Side-chain swaps in a nanobody designed against GALT6

The target was hydroxyproline O-galactosyltransferase GALT6 from Arabidopsis thaliana.

Target sequence: NIMELPCGLTLGSHITVVGKPRAAHSEKDPKISMLKEGDEAVKVSQFKLELQGLKAVEGEEPPRILHLNPRLKGDWSGKPVIEQNTCYRMQWGSAQRCEGWRSRDDEETVDGQVKCEKWARDDSITSKEEESSKAASWWLSRLIGRSKKVTVEWPFPFTVDKLFVLTLSAGLEGYHVSVDGKHVTSFPYRTGFTLEDATGLTINGDIDVHSVFAG

Starting nanobody, numbered sequentially rather than by an antibody scheme: QLQLQESGPGLVKPSETLSLTCTVSGGSISSGGYYWGWIRQPPGKGLEWIGHIDYSGSTYYNPSLENRVTISVDTSKNQFSLKLSSVTAADTAVYYCARGRYQSWNEVLFDYRGQGTLVTVSS

Folding the sequences together gives this model.
């Protein structure tokens, strides 16, 4: 573990990680993407931050109470994503994927914060804005013949070679992740784990870790 | 909804071959991006990865077992199987079939698992 948490976490605890993502590298067996016929390799940049506990049976790996996996490059979707999960006894739970666009299920909240920060997709933001202001917006769009398609830059919170400050905090209903002071994702607590069960932190992958501290 | 069900004999004699089949329902075994594997838990011990077969047909086996293990797929029946040859009492365990997905790091981990079936190696 990069940090021991001998008494686990408590409500209101937070962990701060200062790190810098590394450039993508060529990967012949990327595991997070499938090579298509004719492809030799995929460029991959990803890292994982995991809260681990001590409840493993002798000879098993510790449970991964929170697996937080930013994928800057190489995900099967072709886009940067952040995937979160729990792993216990060699088995993943249901993955939560934050892809930067509005999903049909992303209205769920954890302690009043969305599971994945909502971002405009090119077409879906235009549609929602039309619903909230259609009286003025609708007739103007028809009058000037303006295209409804809007390109919105996706604000992925991690950039290769750029230092970030990630804060992981423990709320009433789940974990909350902020990067550079902005909310990114929240992960509800999963059955069978309490805050006191989170006794270690590990960080691995395409990342240079500069500091880690708890408050 | 994906379901995995182990089937096969619960009692196997020493030196014989342990043979199990996993029937997959609620999903296709030939879908890309998944691998299909076997894990076991001997009495009083932790879970042990036996091996898996990926979407390309490549097999990967636990080095401690690799000379005795064969995993294969029958796509027409939506099934995959385990054969473990030359068994001894040490191979007594609960055996689980499982599905994994290459979407979390370079680790052999599973997202669905069967209920498990006890196989006892005894005379």

Every structure and outcome described here came from computational prediction, not from an assay.

1. In the presence of Q103H, predicted binding to the target was enhanced. Gln103, in the binder's CDR3 loop, had made a backbone-to-backbone hydrogen bond with target Lys31 and a backbone hydrogen bond to target Arg71. His103 gave these up and rested against target Trp92. Contact between the rings may have outweighed the lost bonds. This variant became the best design so far.

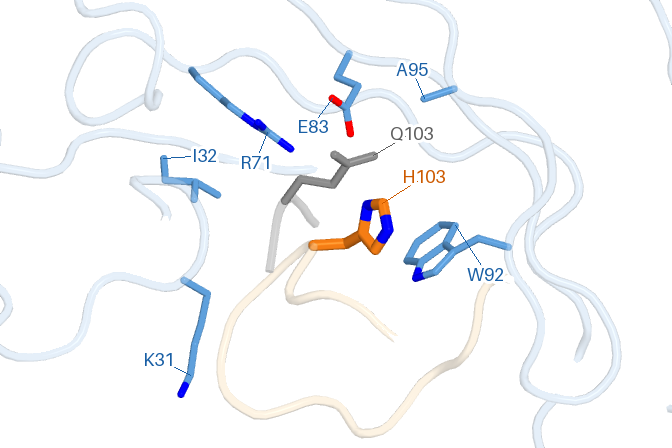
Q103H is shown with target Lys31, Arg71 and Trp92, with the old side chain gray, the new one orange and target residues blue. The close-ups each come from a single predicted structure, whose polar contacts are dashed; the text goes by what most predictions agree on, which may be fewer bonds.

2. As for H103D/V108Y, the binder was predicted to hold the target about as tightly as the best design so far. Asp103 lost the packing against target Trp92 and only grazed target Lys31. Farther along CDR3, Tyr108 brushed target Met90 as lightly as valine had, so its larger ring seemed to add little. Neither swap was kept.

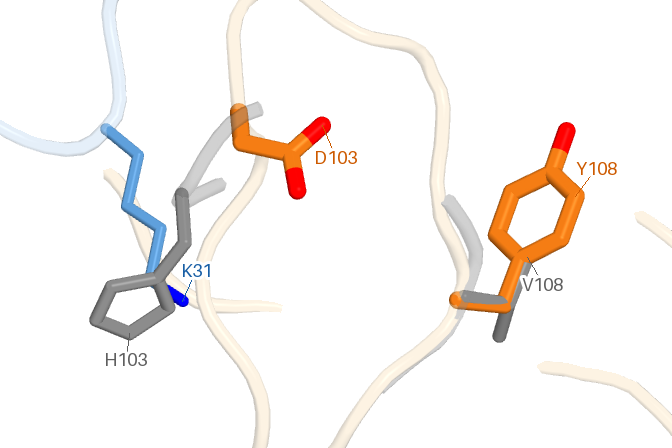
H103D/V108Y is shown with target Lys31, with the old binder laid onto the new pose.

3. Where G100T/H103D was made, predicted affinity slipped, and the variant was set aside. CDR3 position 100 had no stable target contact before or after, while Asp103 only skimmed target Lys31, Ile32 and Trp92. Binder Tyr35 gained a hydrogen bond to Lys31, but framework residues Ile39 and Gln41 lost their respective contacts with target Met90 and Arg89. Binder Arg101 also came close to target Arg71, another positive charge. The lost contacts and repulsion could explain the decline, though neither swap could be blamed alone.

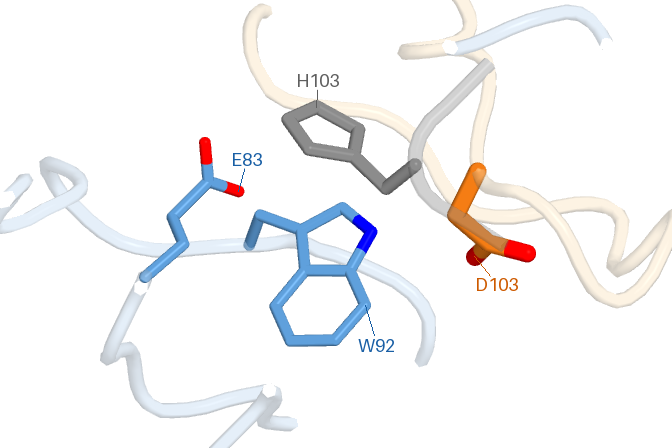
H103D is shown with target Glu83 and Trp92.

4. The binder was modified through G100H/H103Y, and its computed affinity held roughly steady. His100 found no lasting partner, and Tyr103 lay against target Lys31 instead of Trp92. Binder Tyr35 also engaged Lys31 as binder Tyr102 let go of it, and binder Leu47 replaced Ile39 against target Met90. These exchanges may have cancelled out, and the swaps were not carried forward.

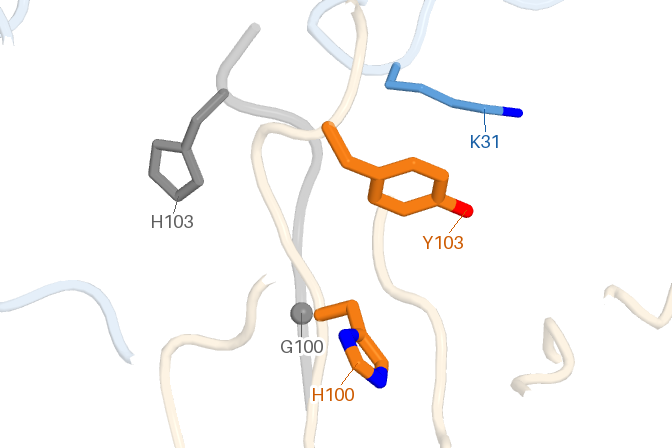
G100H/H103Y is shown with target Lys31, with the old binder superimposed on the new pose.

5. Carrying H103Y/S104D, the binder formed a modelled interaction that about matched that of the best design so far. Tyr103 again traded target Trp92 for Lys31. Ser104 had lacked a steady contact, whereas Asp104 hydrogen-bonded to target Gln46 and the backbone of target Lys31 and Ile32. The pose shifted, with binder Tyr102 moving from Lys31 to target His67 and Asn69, and binder Leu47 losing its packing against target Glu60. The new hydrogen bonds brought no net gain, and the variant was dropped.

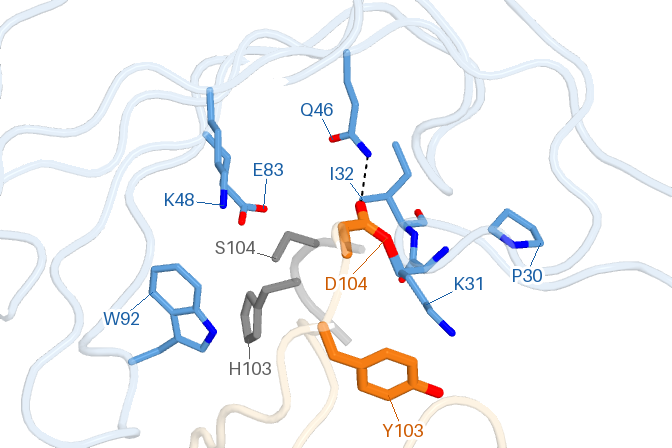
H103Y/S104D is shown with target Lys31, Ile32, Gln46 and Trp92.

6. In the presence of H52S/H103D, binding appeared enhanced in the prediction. The contacts did not explain why. Position 52, in CDR2, had no steady target contact as either residue, and Asp103 exchanged packing against target Trp92 for a place near target Glu83, where like charges would ordinarily repel. An indirect effect on loop shape was possible. Both swaps entered the best design so far.

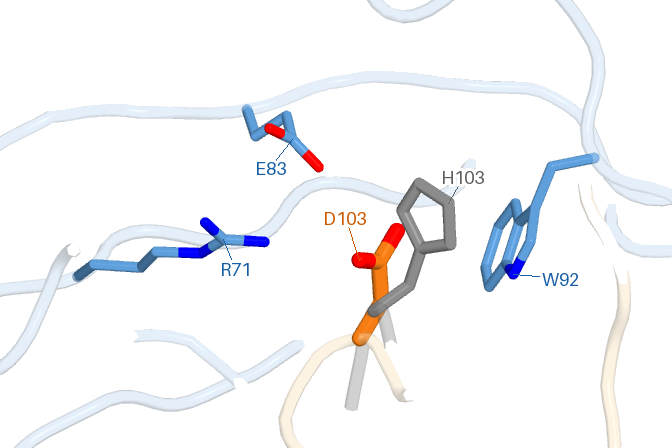
H103D is shown with target Arg71, Glu83 and Trp92.

7. With S52H/S104E, the binder was predicted to bind far more loosely than the best design so far, and was not kept. In that design, Ser104 had hydrogen-bonded to target Gln46. The longer, charged glutamate may have fitted poorly there, but the variant could not be placed reliably on the target, so its contacts remained unknown.

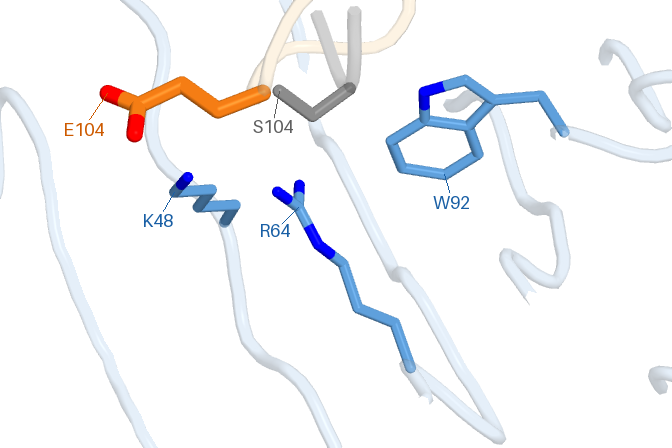
S104E is shown with target Lys48, Arg64 and Trp92, with the old binder laid onto the new pose.

8. Where S52H/R101Y was made, predicted affinity dropped sharply. Arg101 in CDR3 had lain against target Met34, and a rigid aromatic ring may have been a poor substitute for its flexible chain. No dependable pose emerged to test that idea, and the return of His52 could also have contributed. Both swaps were discarded.

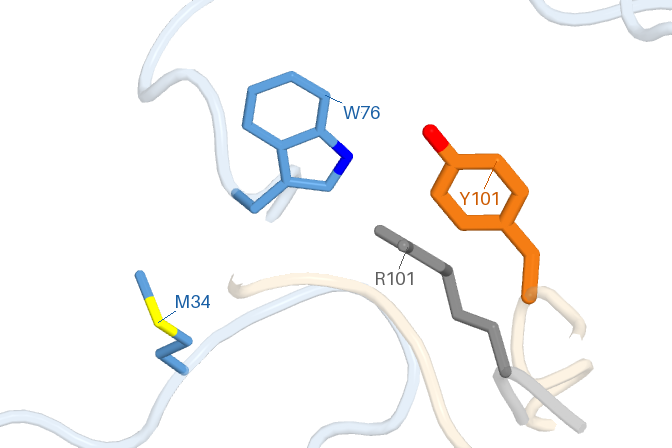
R101Y is shown with target Met34 and Trp76.

9. The binder was altered through G33D/S52H, and its computed affinity fell. Asp33, in CDR1, settled against target Met34, which glycine had hardly reached, and binder Asp103 and Ser104 gained contacts with target Lys31. His52 had no stable partner on the target, while framework Trp49 lost its hold on target Met90. That hydrophobic contact may have been worth more than the gains. The best design so far stayed unchanged.

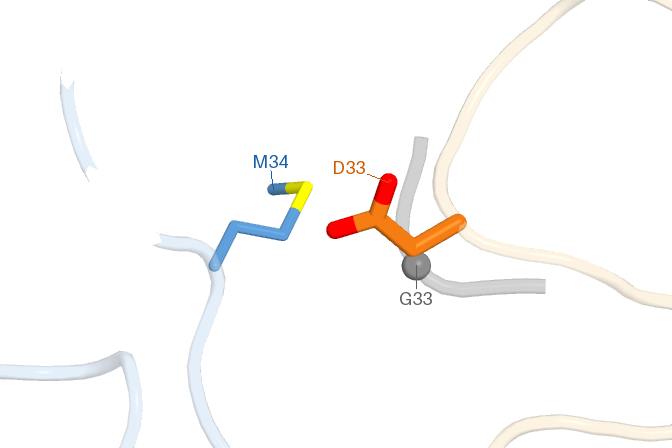
G33D is shown with target Met34.

10. Carrying S52H/Y102T/D103Y, the binder formed a predicted interaction far weaker than that of the best design so far. Tyr102 had packed against target Lys31, but the smaller Thr102 made only glancing contact with the target stretch from Lys31 to Met34. Tyr103 left the vicinity of target Glu83 and leaned on target Arg71 and Trp76, while His52 again added no contact. Losing the ring at 102 was a plausible cause, though it was not tested alone. The variant was rejected.

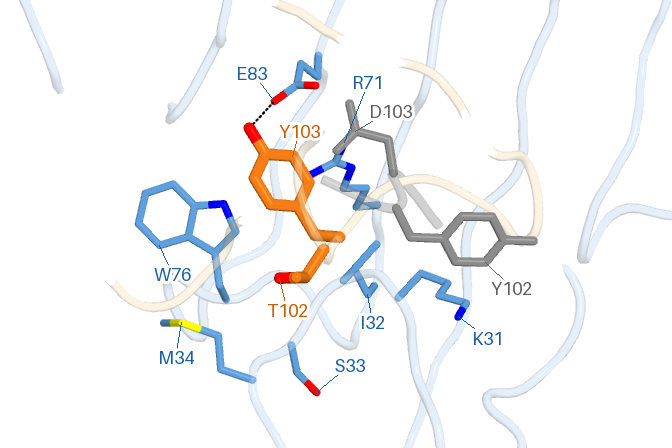
Y102T/D103Y is shown with target Lys31 through Met34, Arg71, Trp76 and Glu83.

11. In the presence of S52H/D103E/S104P, modelled binding was diminished, and the swaps were not retained. Glu103 reached target Trp92 with a hydrogen bond and packing. Pro104 still touched target Gln46 but, lacking serine's hydroxyl, lost the hydrogen bond. Binder Tyr55, Tyr102 and Asn106 gained contacts, yet framework Trp49 parted from target Met90, and framework Arg113 lost its hydrogen bond to target Gln91. As in variant 9, gains in the loops seemed not to cover the losses.

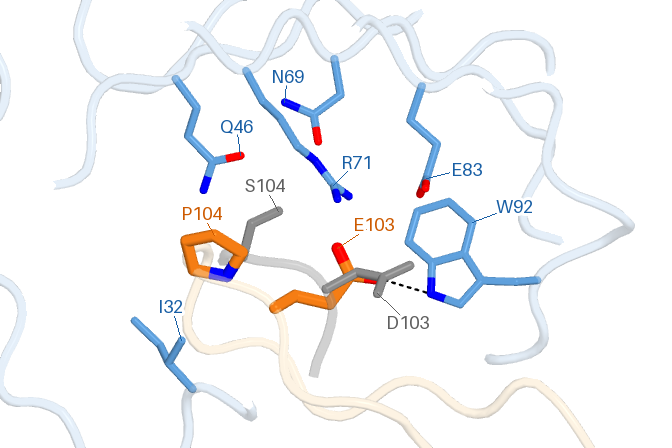
D103E/S104P is shown with target Gln46, Glu83 and Trp92.

12. As for S52H/S58D/R101K/S104T/N106K, the binder was predicted to bind more tightly and became the best design so far. Previously unengaged positions now met opposite charges: Asp58 in CDR2 formed a salt bridge with target Lys31, and Lys106 in CDR3 formed one with target Glu27 while resting on target Ile32. Thr104 kept the hydrogen bond to target Gln46 and, with an extra methyl group, also packed against target Val44. Binder Asp54 gained a salt bridge to Lys31, and binder Trp105 gained hydrogen bonds to target Gln46 and Asn69. Lys101 gave up the contact with target Met34, and His52 made no steady contact. Charge pairing probably helped, although no single swap could take the credit. His52 was evidently compatible with an improvement.

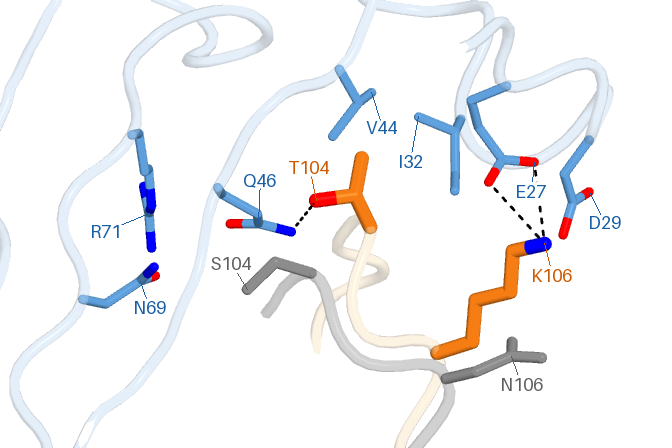
S104T/N106K is shown with target Glu27, Ile32, Val44 and Gln46.

13. Where D58S/K101R was made, predicted affinity slipped, so Asp58 and Lys101 stayed. Neutral Ser58 lost the salt bridge to target Lys31, while Arg101 regained target Met34. Binder Trp105 also lost its hydrogen bonds to target Gln46 and Asn69 and its packing against the latter. This double reversal supported the value of Asp58 and Lys101 as a pair, with the salt bridge the most direct explanation.

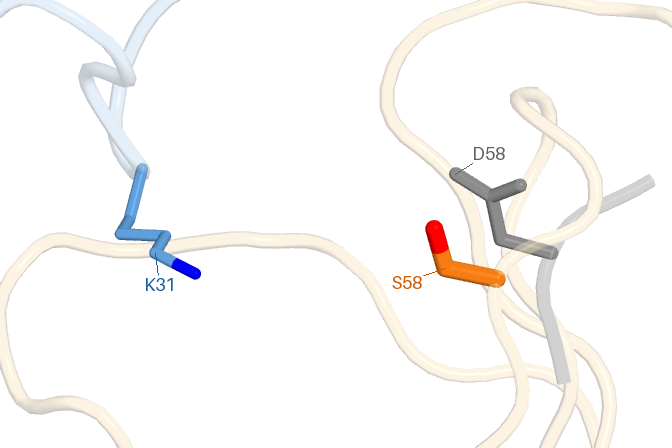
D58S is shown with target Lys31.

14. The binder was modified through D58W/D111I, and its computed affinity fell steeply. Bulky, neutral tryptophan replaced the carboxylate that had paired with target Lys31. Asp111 in CDR3 had only brushed target Gln91 and Trp92, though it might have supported the loop's shape. Without a trustworthy pose, either explanation remained tentative, and the variant was not kept.

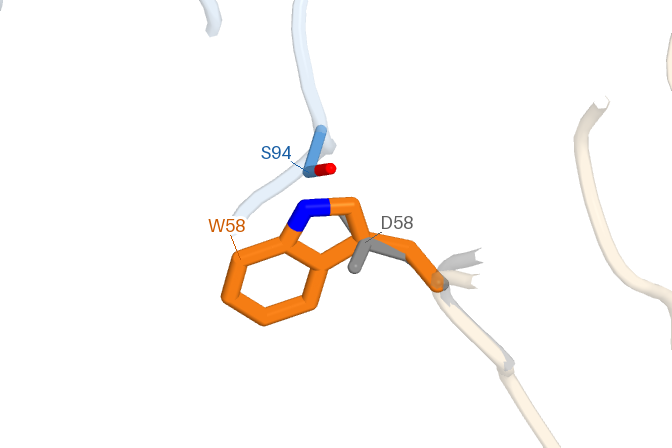
D58W is shown with target Ser94, with the old binder superimposed on the new pose.

The best design overall was variant 12, which differed from the start by S58D/R101K/Q103D/S104T/N106K. It was predicted to bind far better than the starting nanobody, with a confidently modelled interface.

Final sequence: QLQLQESGPGLVKPSETLSLTCTVSGGSISSGGYYWGWIRQPPGKGLEWIGHIDYSGDTYYNPSLENRVTISVDTSKNQFSLKLSSVTAADTAVYYCARGKYDTWKEVLFDYRGQGTLVTVSS

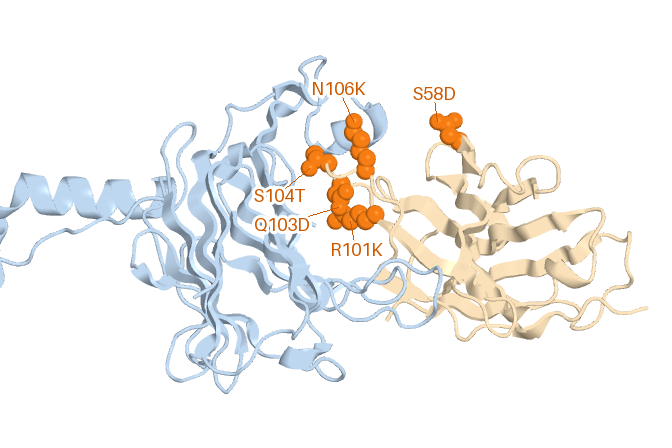
The whole final complex is shown with the target pale blue, the binder pale orange and the side chains that differ from the start as orange spheres.

Against this target, the predictions favored keeping a hydrophobic core, with binder Ile39, Trp49, Leu109 and Phe110 around target Met90, and the Phe110 backbone bonded to Met90 and Trp92. Binder Gln41 and Leu47 held target Arg89, the Trp105 ring lay across target Gln46 to Lys48, and acidic Glu107 paired with target Lys48 and Arg64. These binder positions were never swapped, so their importance was inferred from contacts.

Around that core, the predictions favored acidic side chains at binder positions 54 and 58 and an aromatic ring at 102, all facing target Lys31. They also favored a small hydroxyl-bearing residue at 104 for target Gln46 and a positive charge at 106 for target Glu27. Position 103 accepted several chemistries, depending on the accompanying swaps. The predictions disfavored variants that pulled Trp49 away from Met90 or carried Trp58 with Ile111, Tyr101, Thr102, Glu104 or Pro104, although each of these was seen only alongside other swaps.